# Designing a minibinder against a Glutamicibacter ROK family regulator

The target was a ROK family transcriptional regulator from Glutamicibacter.

Target sequence: MSRKTDPARARNFASVLQEIFAAPGRSRKDIADAIGISVASVTSIAASLLEHRLISESAPVAAGQGRPRVPLSVDTDSNLVMGIHLGPRVTGIVLTGLDGVAKASVLVPHSGMAAATAFELVIAQAQKLVANHADGRPVVGTGVATGGIVDREQGLIVENAGAGWSQVPAQRMLEALPQPLVLDNNARAAVAVGDLGTRSLRDQGQTLQIPYLDQNVVRYFEADQQAEAVK

Starting binder sequence: GIKKKLKEKIPDEEDIFYEILKLVFLYVNKGEDAVKKYLKEQGFSDKFIKAMRKVLDVLKDNYAEMIIPGQLPKARKLIKEALKKIDS

The predicted pose of the binder on its target:
Amino acid sequence: MSRKTDPARARNFASVLQEIFAAPGRSRKDIADAIGISVASVTSIAASLLEHRLISESAPVAAGQGRPRVPLSVDTDSNLVMGIHLGPRVTGIVLTGLDGVAKASVLVPHSGMAAATAFELVIAQAQKLVANHADGRPVVGTGVATGGIVDREQGLIVENAGAGWSQVPAQRMLEALPQPLVLDNNARAAVAVGDLGTRSLRDQGQTLQIPYLDQNVVRYFEADQQAEAVK
Amino acid sequence: GIKKKLKEKIPDEEDIFYEILKLVFLYVNKGEDAVKKYLKEQGFSDKFIKAMRKVLDVLKDNYAEMIIPGQLPKARKLIKEALKKIDS
Repeated sequence: MSRKTDPARARNFASVLQEIFAAPGRSRKDIADAIGISVASVTSIAASLLEHRLISESAPVAAGQGRPRVPLSVDTDSNLVMGIHLGPRVTGIVLTGLDGVAKASVLVPHSGMAAATAFELVIAQAQKLVANHADGRPVVGTGVATGGIVDREQGLIVENAGAGWSQVPAQRMLEALPQPLVLDNNARAAVAVGDLGTRSLRDQGQTLQIPYLDQNVVRYFEADQQAEAVK
Repeated sequence: GIKKKLKEKIPDEEDIFYEILKLVFLYVNKGEDAVKKYLKEQGFSDKFIKAMRKVLDVLKDNYAEMIIPGQLPKARKLIKEALKKIDS
């Protein structure tokens, strides 16, 4: 049974990680100053983030007198995230690092298919992408962006008119994909990386939010559509 | 020809492109029988299915390039060339 999460500790954990994502290259002292907590607290939190390979250290930088400053940044190689864009005719699948930069991708054409048939193909291709490209790295979660109307709490695609889908329990139907899985519409195509990262840190009795990955996934597939439109 | 038969059921040129892309995907990942079953369900004759298989045979060697985000313009060109080659 995990230890109770202290709300103040969980908030500090999230704040430290968010600072590292937002402004990479800061030292523990810089982060402590920015968020208004002790250097000792940041040091303890950073040790946990390093142990789970969510962040990394760069070479120390001289800081006048005293101890060199050690820059902290997101670890972009040790953990993967899956991004999925459910388009009306084609679904895109990507594996990224925590920075949202694609490491592998594939398209699944499904024009005219019922959601159940399309999702079987998406799952198979997603699993193949992981088998071929993860190289032993964990896929810590999945973000799914779709057009139309989404009920996030029920994990339901209420309507995707372009695909001809209505009342699709997508979160349940995609449960074979890396968990946790977050479903949202394209306008809010933010992969809730916080939910994806929360599970990996929960074993320490801490809750953590990681910045959304979704905008990079959406921009990746939108760039593909824009290149096609030009030609 | 193949393109004419496709246009009878799929009048939009853009939708024809995505249909052929889907058929190449099914052919490579599920095999000839899956494509045959699908096309029969869509009402296409055995004669058409045989002709389409020739188009898919031309396309399958470039499959990996056709299913990469950012390469759809190349996929369009390959499909157009394959249709010309088989319908000629």

All structures and shifts in binding came from a computational model assessing predicted interfaces; none was measured.

## Binder helices 2 and 5 along the target strands

Design 1 changed L to F at position 21 and Y to E at position 63, and it was a better predicted binder than the start. In binder helix 2, L21 had rested against target P109, whereas F21 reached target V90 and L107 as well. Position 63, in helix 4, had no lasting target contact with either side chain. The larger ring plausibly covered more of this nonpolar patch, although neither change was tested alone. This design became the parent, on which further changes were made.

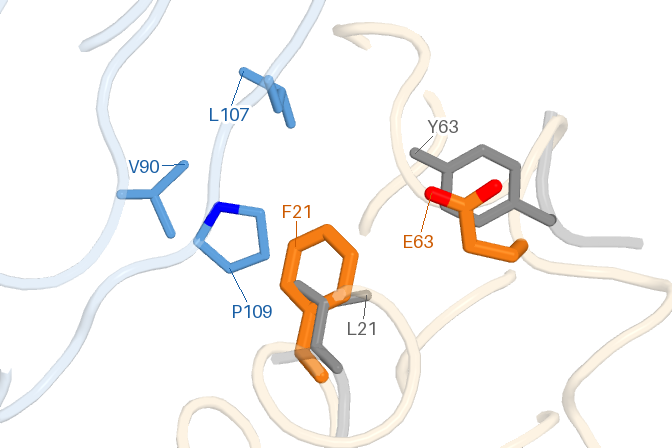
The L to F change at position 21 and Y to E at position 63, with old side chains in gray, new ones in orange, and target V90, L107 and P109 in blue. The close-ups each come from a single predicted structure, whose polar contacts are dashed; only those that persist from model to model count as bonds in the text.

Design 2 combined D to F at position 15 with L to W at position 26, both in helix 2. The modelled interaction became much weaker, and the binder could not be placed reliably. In the parent, D15 formed a salt bridge with target R89, and L26 lay against target M113. Losing the charge pair or crowding the methionine with a bulky indole could each have been responsible.

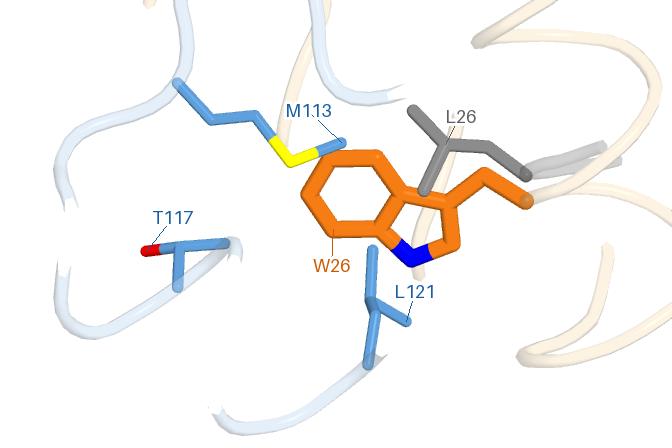
The L to W change at position 26, with target M113, T117 and L121.

In design 3, L to V at position 72 was predicted to be deleterious. From binder helix 5, the leucine had leaned on target L107, D224 and E228, while valine only grazed L107 and D224. Valine is also nonpolar but one carbon shorter, so the loss probably reflected insufficient reach. L72 was kept.

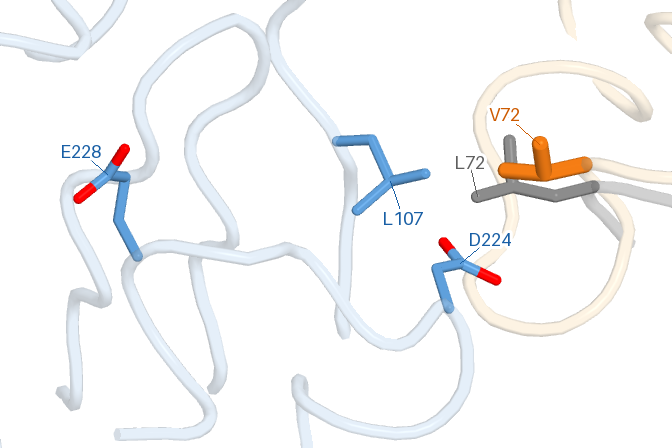
The L to V change at position 72, with target L107, D224 and E228.

Design 4 introduced D to Y at position 15 and F to Y at position 21, a pair computed to be strongly unfavorable. No dependable bound structure emerged. The first change removed the acid that paired with target R89, and the second added a hydroxyl to a ring lying among target V90, L107 and P109. Burying a hydroxyl without a partner is costly, so either change might have done the damage.

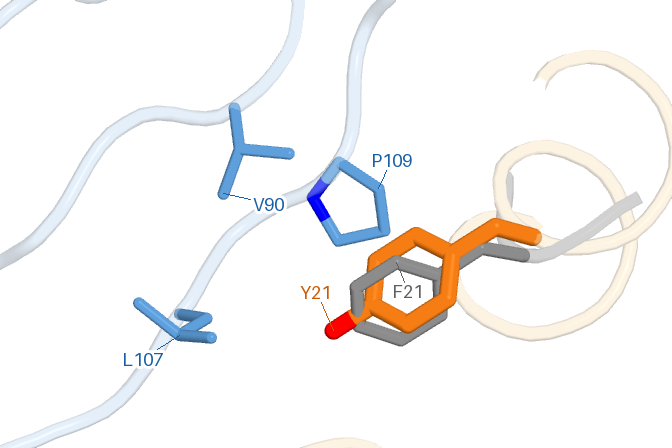
The F to Y change at position 21, overlaid on the parent's pose, with target V90, L107 and P109.

## The target's H110 to M113 loop and the strand before it

Design 5 changed K to M at position 22, and the modelled interaction became stronger. In binder helix 2, K22 had lain across target P109, H110 and M113 and donated a hydrogen bond to the S111 backbone. Methionine gave up that bond but made contact with all four residues. A salt bridge also appeared between binder K30 and target E120. A flexible, uncharged chain may have fitted this loop without the cost of partly burying a charge. Design 5 became the parent.

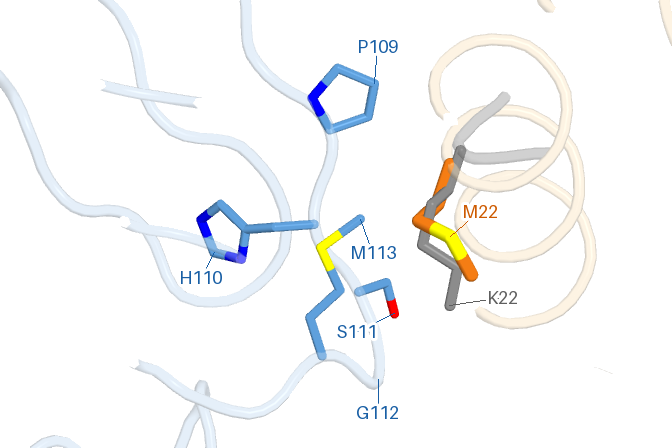
The K to M change at position 22, with target P109, H110, S111, G112 and M113.

Design 6, with M to L at position 22 and P to D at position 73, was a far poorer predicted binder. L22 still met target P109, H110 and M113 but no longer S111. Position 73, in helix 5, had no persistent target contact in either this design or its parent. Elsewhere, binder K30 lost target E120 and L121, and binder I67 lost its packing against target L107. The branched leucine or the replacement of proline may have shifted how the binder sat.

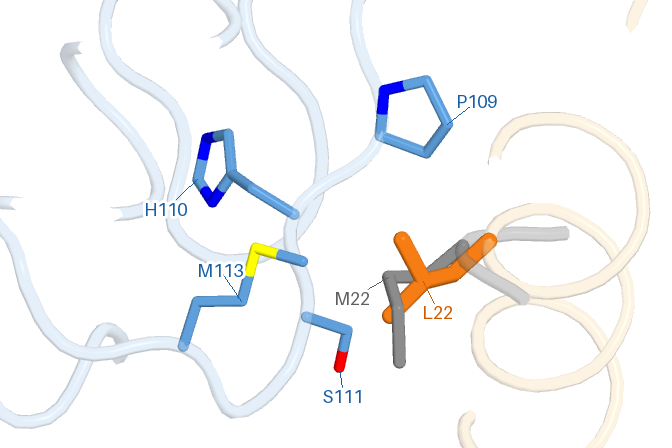
The M to L change at position 22, with target P109, H110, S111 and M113.

Design 7 paired E to H at position 19 with L to Y at position 72, which was predicted to be highly deleterious. The model found no convincing way to dock it. In the parent, E19 of helix 2 only brushed target S111, while L72 sat against target L107 and Q225. Tyrosine may have been too large for that space, though the histidine could not be excluded as a cause.

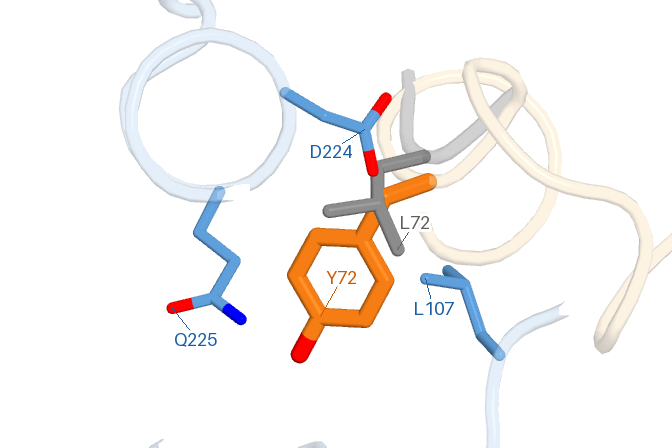
The L to Y change at position 72, overlaid on the parent's pose, with target L107, D224 and Q225.

## Binder helix 3 and the loop after helix 4

In design 8, Y to F at position 38 was predicted to be neutral. Both rings, projecting from binder helix 3, rested on target G112, which suggested that the hydroxyl contributed little. Binder F21 regained a contact with target V90 that had lapsed in the parent, without evident benefit. Design 5 remained the parent.

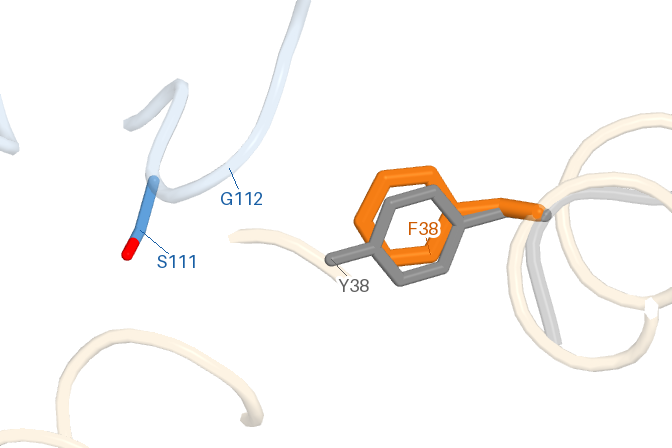
The Y to F change at position 38, with the parent overlaid on the new pose beside target S111 and G112.

Design 9 changed P to Y at position 69 and L to Y at position 72. The result was computed to be very unfavorable, and its binding geometry was uncertain. In the parent, loop residue P69 had fitted against target S105, V106 and L107, with binder L72 also meeting L107. Two large rings probably overfilled this region, and removing proline may also have loosened the loop.

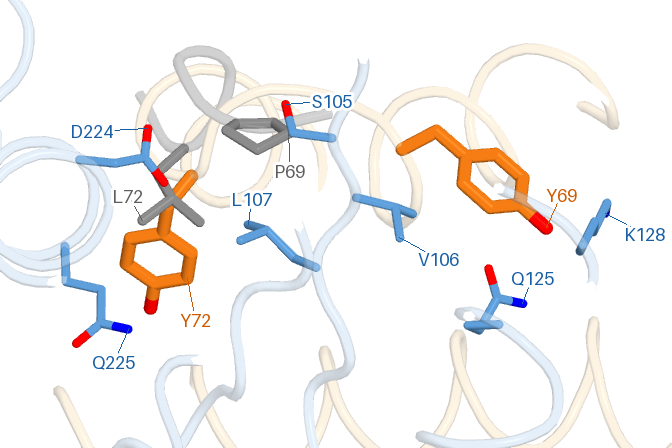
The P to Y change at position 69 and L to Y at position 72, overlaid on the parent's pose, with target residues including S105, V106, L107, D224 and Q225.

Design 10 combined Y to F at position 38 with I to Q at position 68, and this was predicted to be beneficial. F38 lay on target G112 as the tyrosine had. In the binder loop, I68 had made no sustained contact, whereas Q68 lightly touched target S105, V106 and L107. Because F38 alone had been neutral, the gain appeared to depend on Q68, by itself or together with F38. Such faint contacts did not fully explain it. Both changes passed into the new parent.

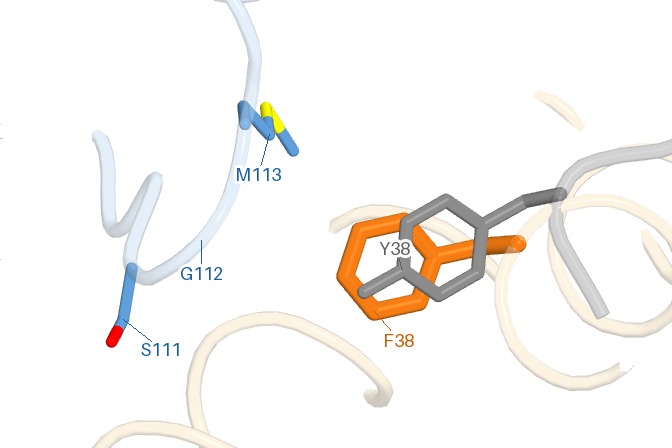
The Y to F change at position 38, with target S111, G112 and M113.

## The target helix bearing E120, L121 and Q125, and the adjoining strands

Design 11 changed K to E at position 30, and the modelled interaction became far weaker, leaving no trustworthy complex. From binder helix 2, K30 had formed a salt bridge with target E120 and lain against L121. Glutamate would put one negative charge opposite another, so attraction most likely gave way to repulsion.

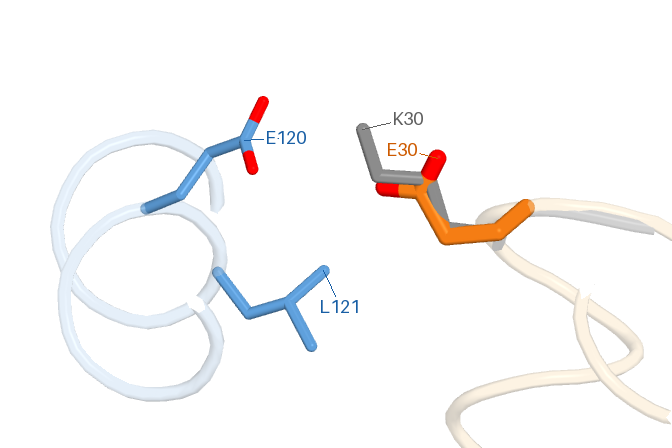
The K to E change at position 30, overlaid on the parent's pose, with target E120 and L121.

With F to Q at position 25 and P to Y at position 69, design 12 was a much poorer predicted binder. Its placement on the target was unresolved. In the parent, F25 of helix 2 spanned target strand residues V108 and P109 and helix residues L121 and Q125. A polar amide would be a poor substitute on that largely nonpolar surface, but the design also lost the proline that fitted target S105 to L107, so the cause was ambiguous.

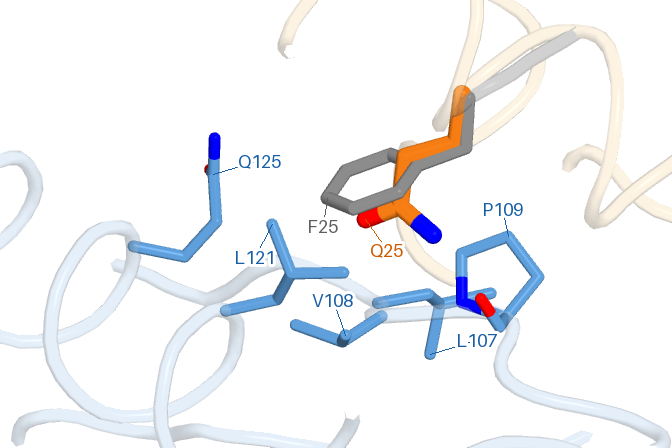
The F to Q change at position 25, overlaid on the parent's pose, with target L107, V108, P109, L121 and Q125.

Design 13 carried F to Y at position 25 and R to K at position 76, and was computed to be strongly unfavorable. Y25 stayed against target V108, P109 and L121 and formed a hydrogen bond to Q125. Binder N29 switched its own hydrogen bond from target Q125 to K128, and binder F38 gained contact with target M113. In helix 5, K76 skimmed target E228, where the parent's R76 had no stable contact. The new contacts apparently did not offset the cost of the changes.

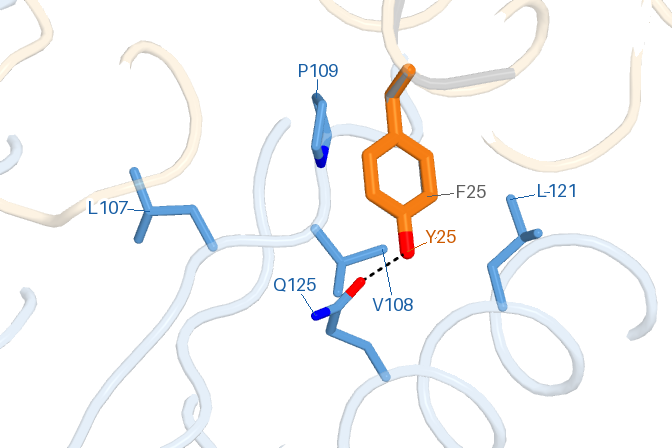
The F to Y change at position 25, with the parent overlaid on the new pose beside target L107, V108, P109, L121 and Q125.

Design 14 changed Y to L at position 18 and I to V at position 67, which greatly weakened the modelled interaction. In helix 2, Y18 had covered target R89 and V90, but leucine reached only R89. In helix 4, V67 preserved the isoleucine's contacts with target V106 and L107, including the hydrogen bond between backbones at L107. The visible loss pointed to position 18, although the smaller valine might also have packed less fully.

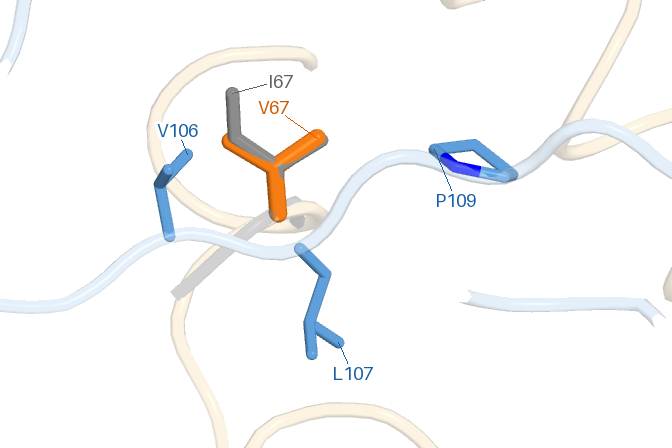
The I to V change at position 67, with the parent overlaid on the new pose beside target V106, L107 and P109.

In design 15, F to Y at position 25 on its own was predicted to be highly deleterious. Y25 retained target V108, P109, L121 and Q125 and added a hydrogen bond to Q125. However, binder N29 lost its bond to that glutamine, and binder K30 lost its salt bridge with target E120. The hydroxyl seemed to compete with N29 and disturb its surroundings, which could also account for design 13.

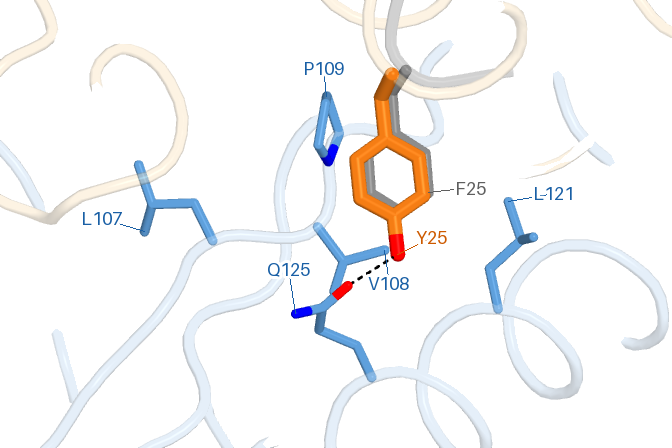
The F to Y change at position 25, with target L107, V108, P109, L121 and Q125.

Design 16 introduced F to I at position 25 and L to W at position 26. It was a far poorer predicted binder, with no credible bound arrangement. Isoleucine probably could not span target V108, P109, L121 and Q125 as the flat ring had. Tryptophan, which replaced a leucine in glancing contact with target M113, had also featured in design 2 and may have contributed.

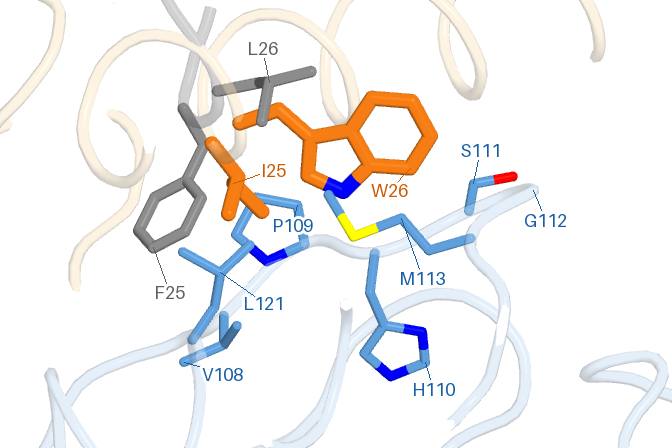
The F to I change at position 25 and L to W at position 26, overlaid on the parent's pose, with target V108 through M113 and L121.

## The binder surface around helix 5

Design 17 changed Q to K at position 71 and K to E at position 85, and the pair was predicted to be neutral. Neither loop position 71 nor helix 5 position 85 engaged the target consistently, before or after. Their charges were presumably too far from it to matter, and the parent was retained.

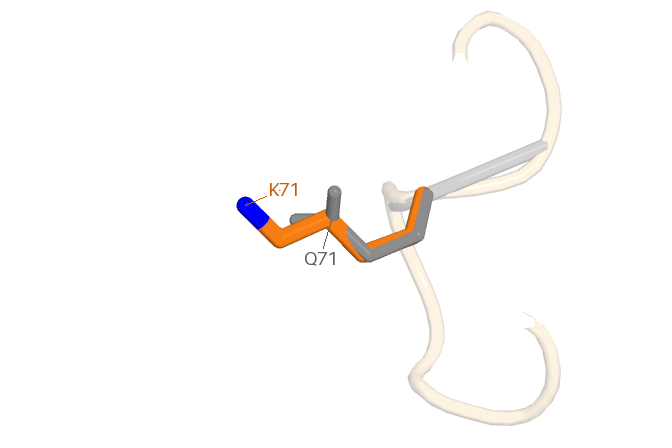
The Q to K change at position 71, with the parent overlaid on the new pose and no target residue near enough to be drawn.

## The interface as a whole

Design 10 was the best overall, a far better predicted binder than the start, with a confidently modelled interface. It carried F21 and E63 from design 1, M22 from design 5, and its own F38 and Q68.

Final binder sequence: GIKKKLKEKIPDEEDIFYEIFMLVFLYVNKGEDAVKKFLKEQGFSDKFIKAMRKVLDVLKDNEAEMIQPGQLPKARKLIKEALKKIDS

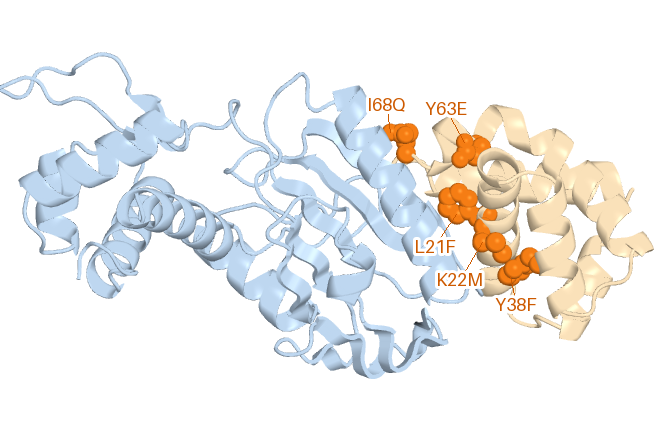
The final complex, with the target in pale blue, the binder in pale orange and side chains that differed from the start as orange spheres.

The predictions favored a binder that covered the target strand from S105 to P109 with closely fitted nonpolar side chains. On binder helix 2, this meant phenylalanine at position 21 over target V90 and P109, flexible methionine at 22 against the target loop, and phenylalanine at 25 between strand and helix. Binder I67, P69 and L72 continued the cover around target L107, and a ring at position 38 rested on target G112. Around this core, the model favored an acid at position 15 for target R89, an aromatic ring at 18 for R89 and V90, an amide at 29 for Q125, and a positive charge at 30 for E120.

The clearest things to avoid, each predicted to be deleterious alone, were a hydroxyl on the ring at position 25, a negative charge at 30 and a shorter chain at 72. Paired changes also argued, less directly, against aromatic residues at positions 15, 26, 69 and 72.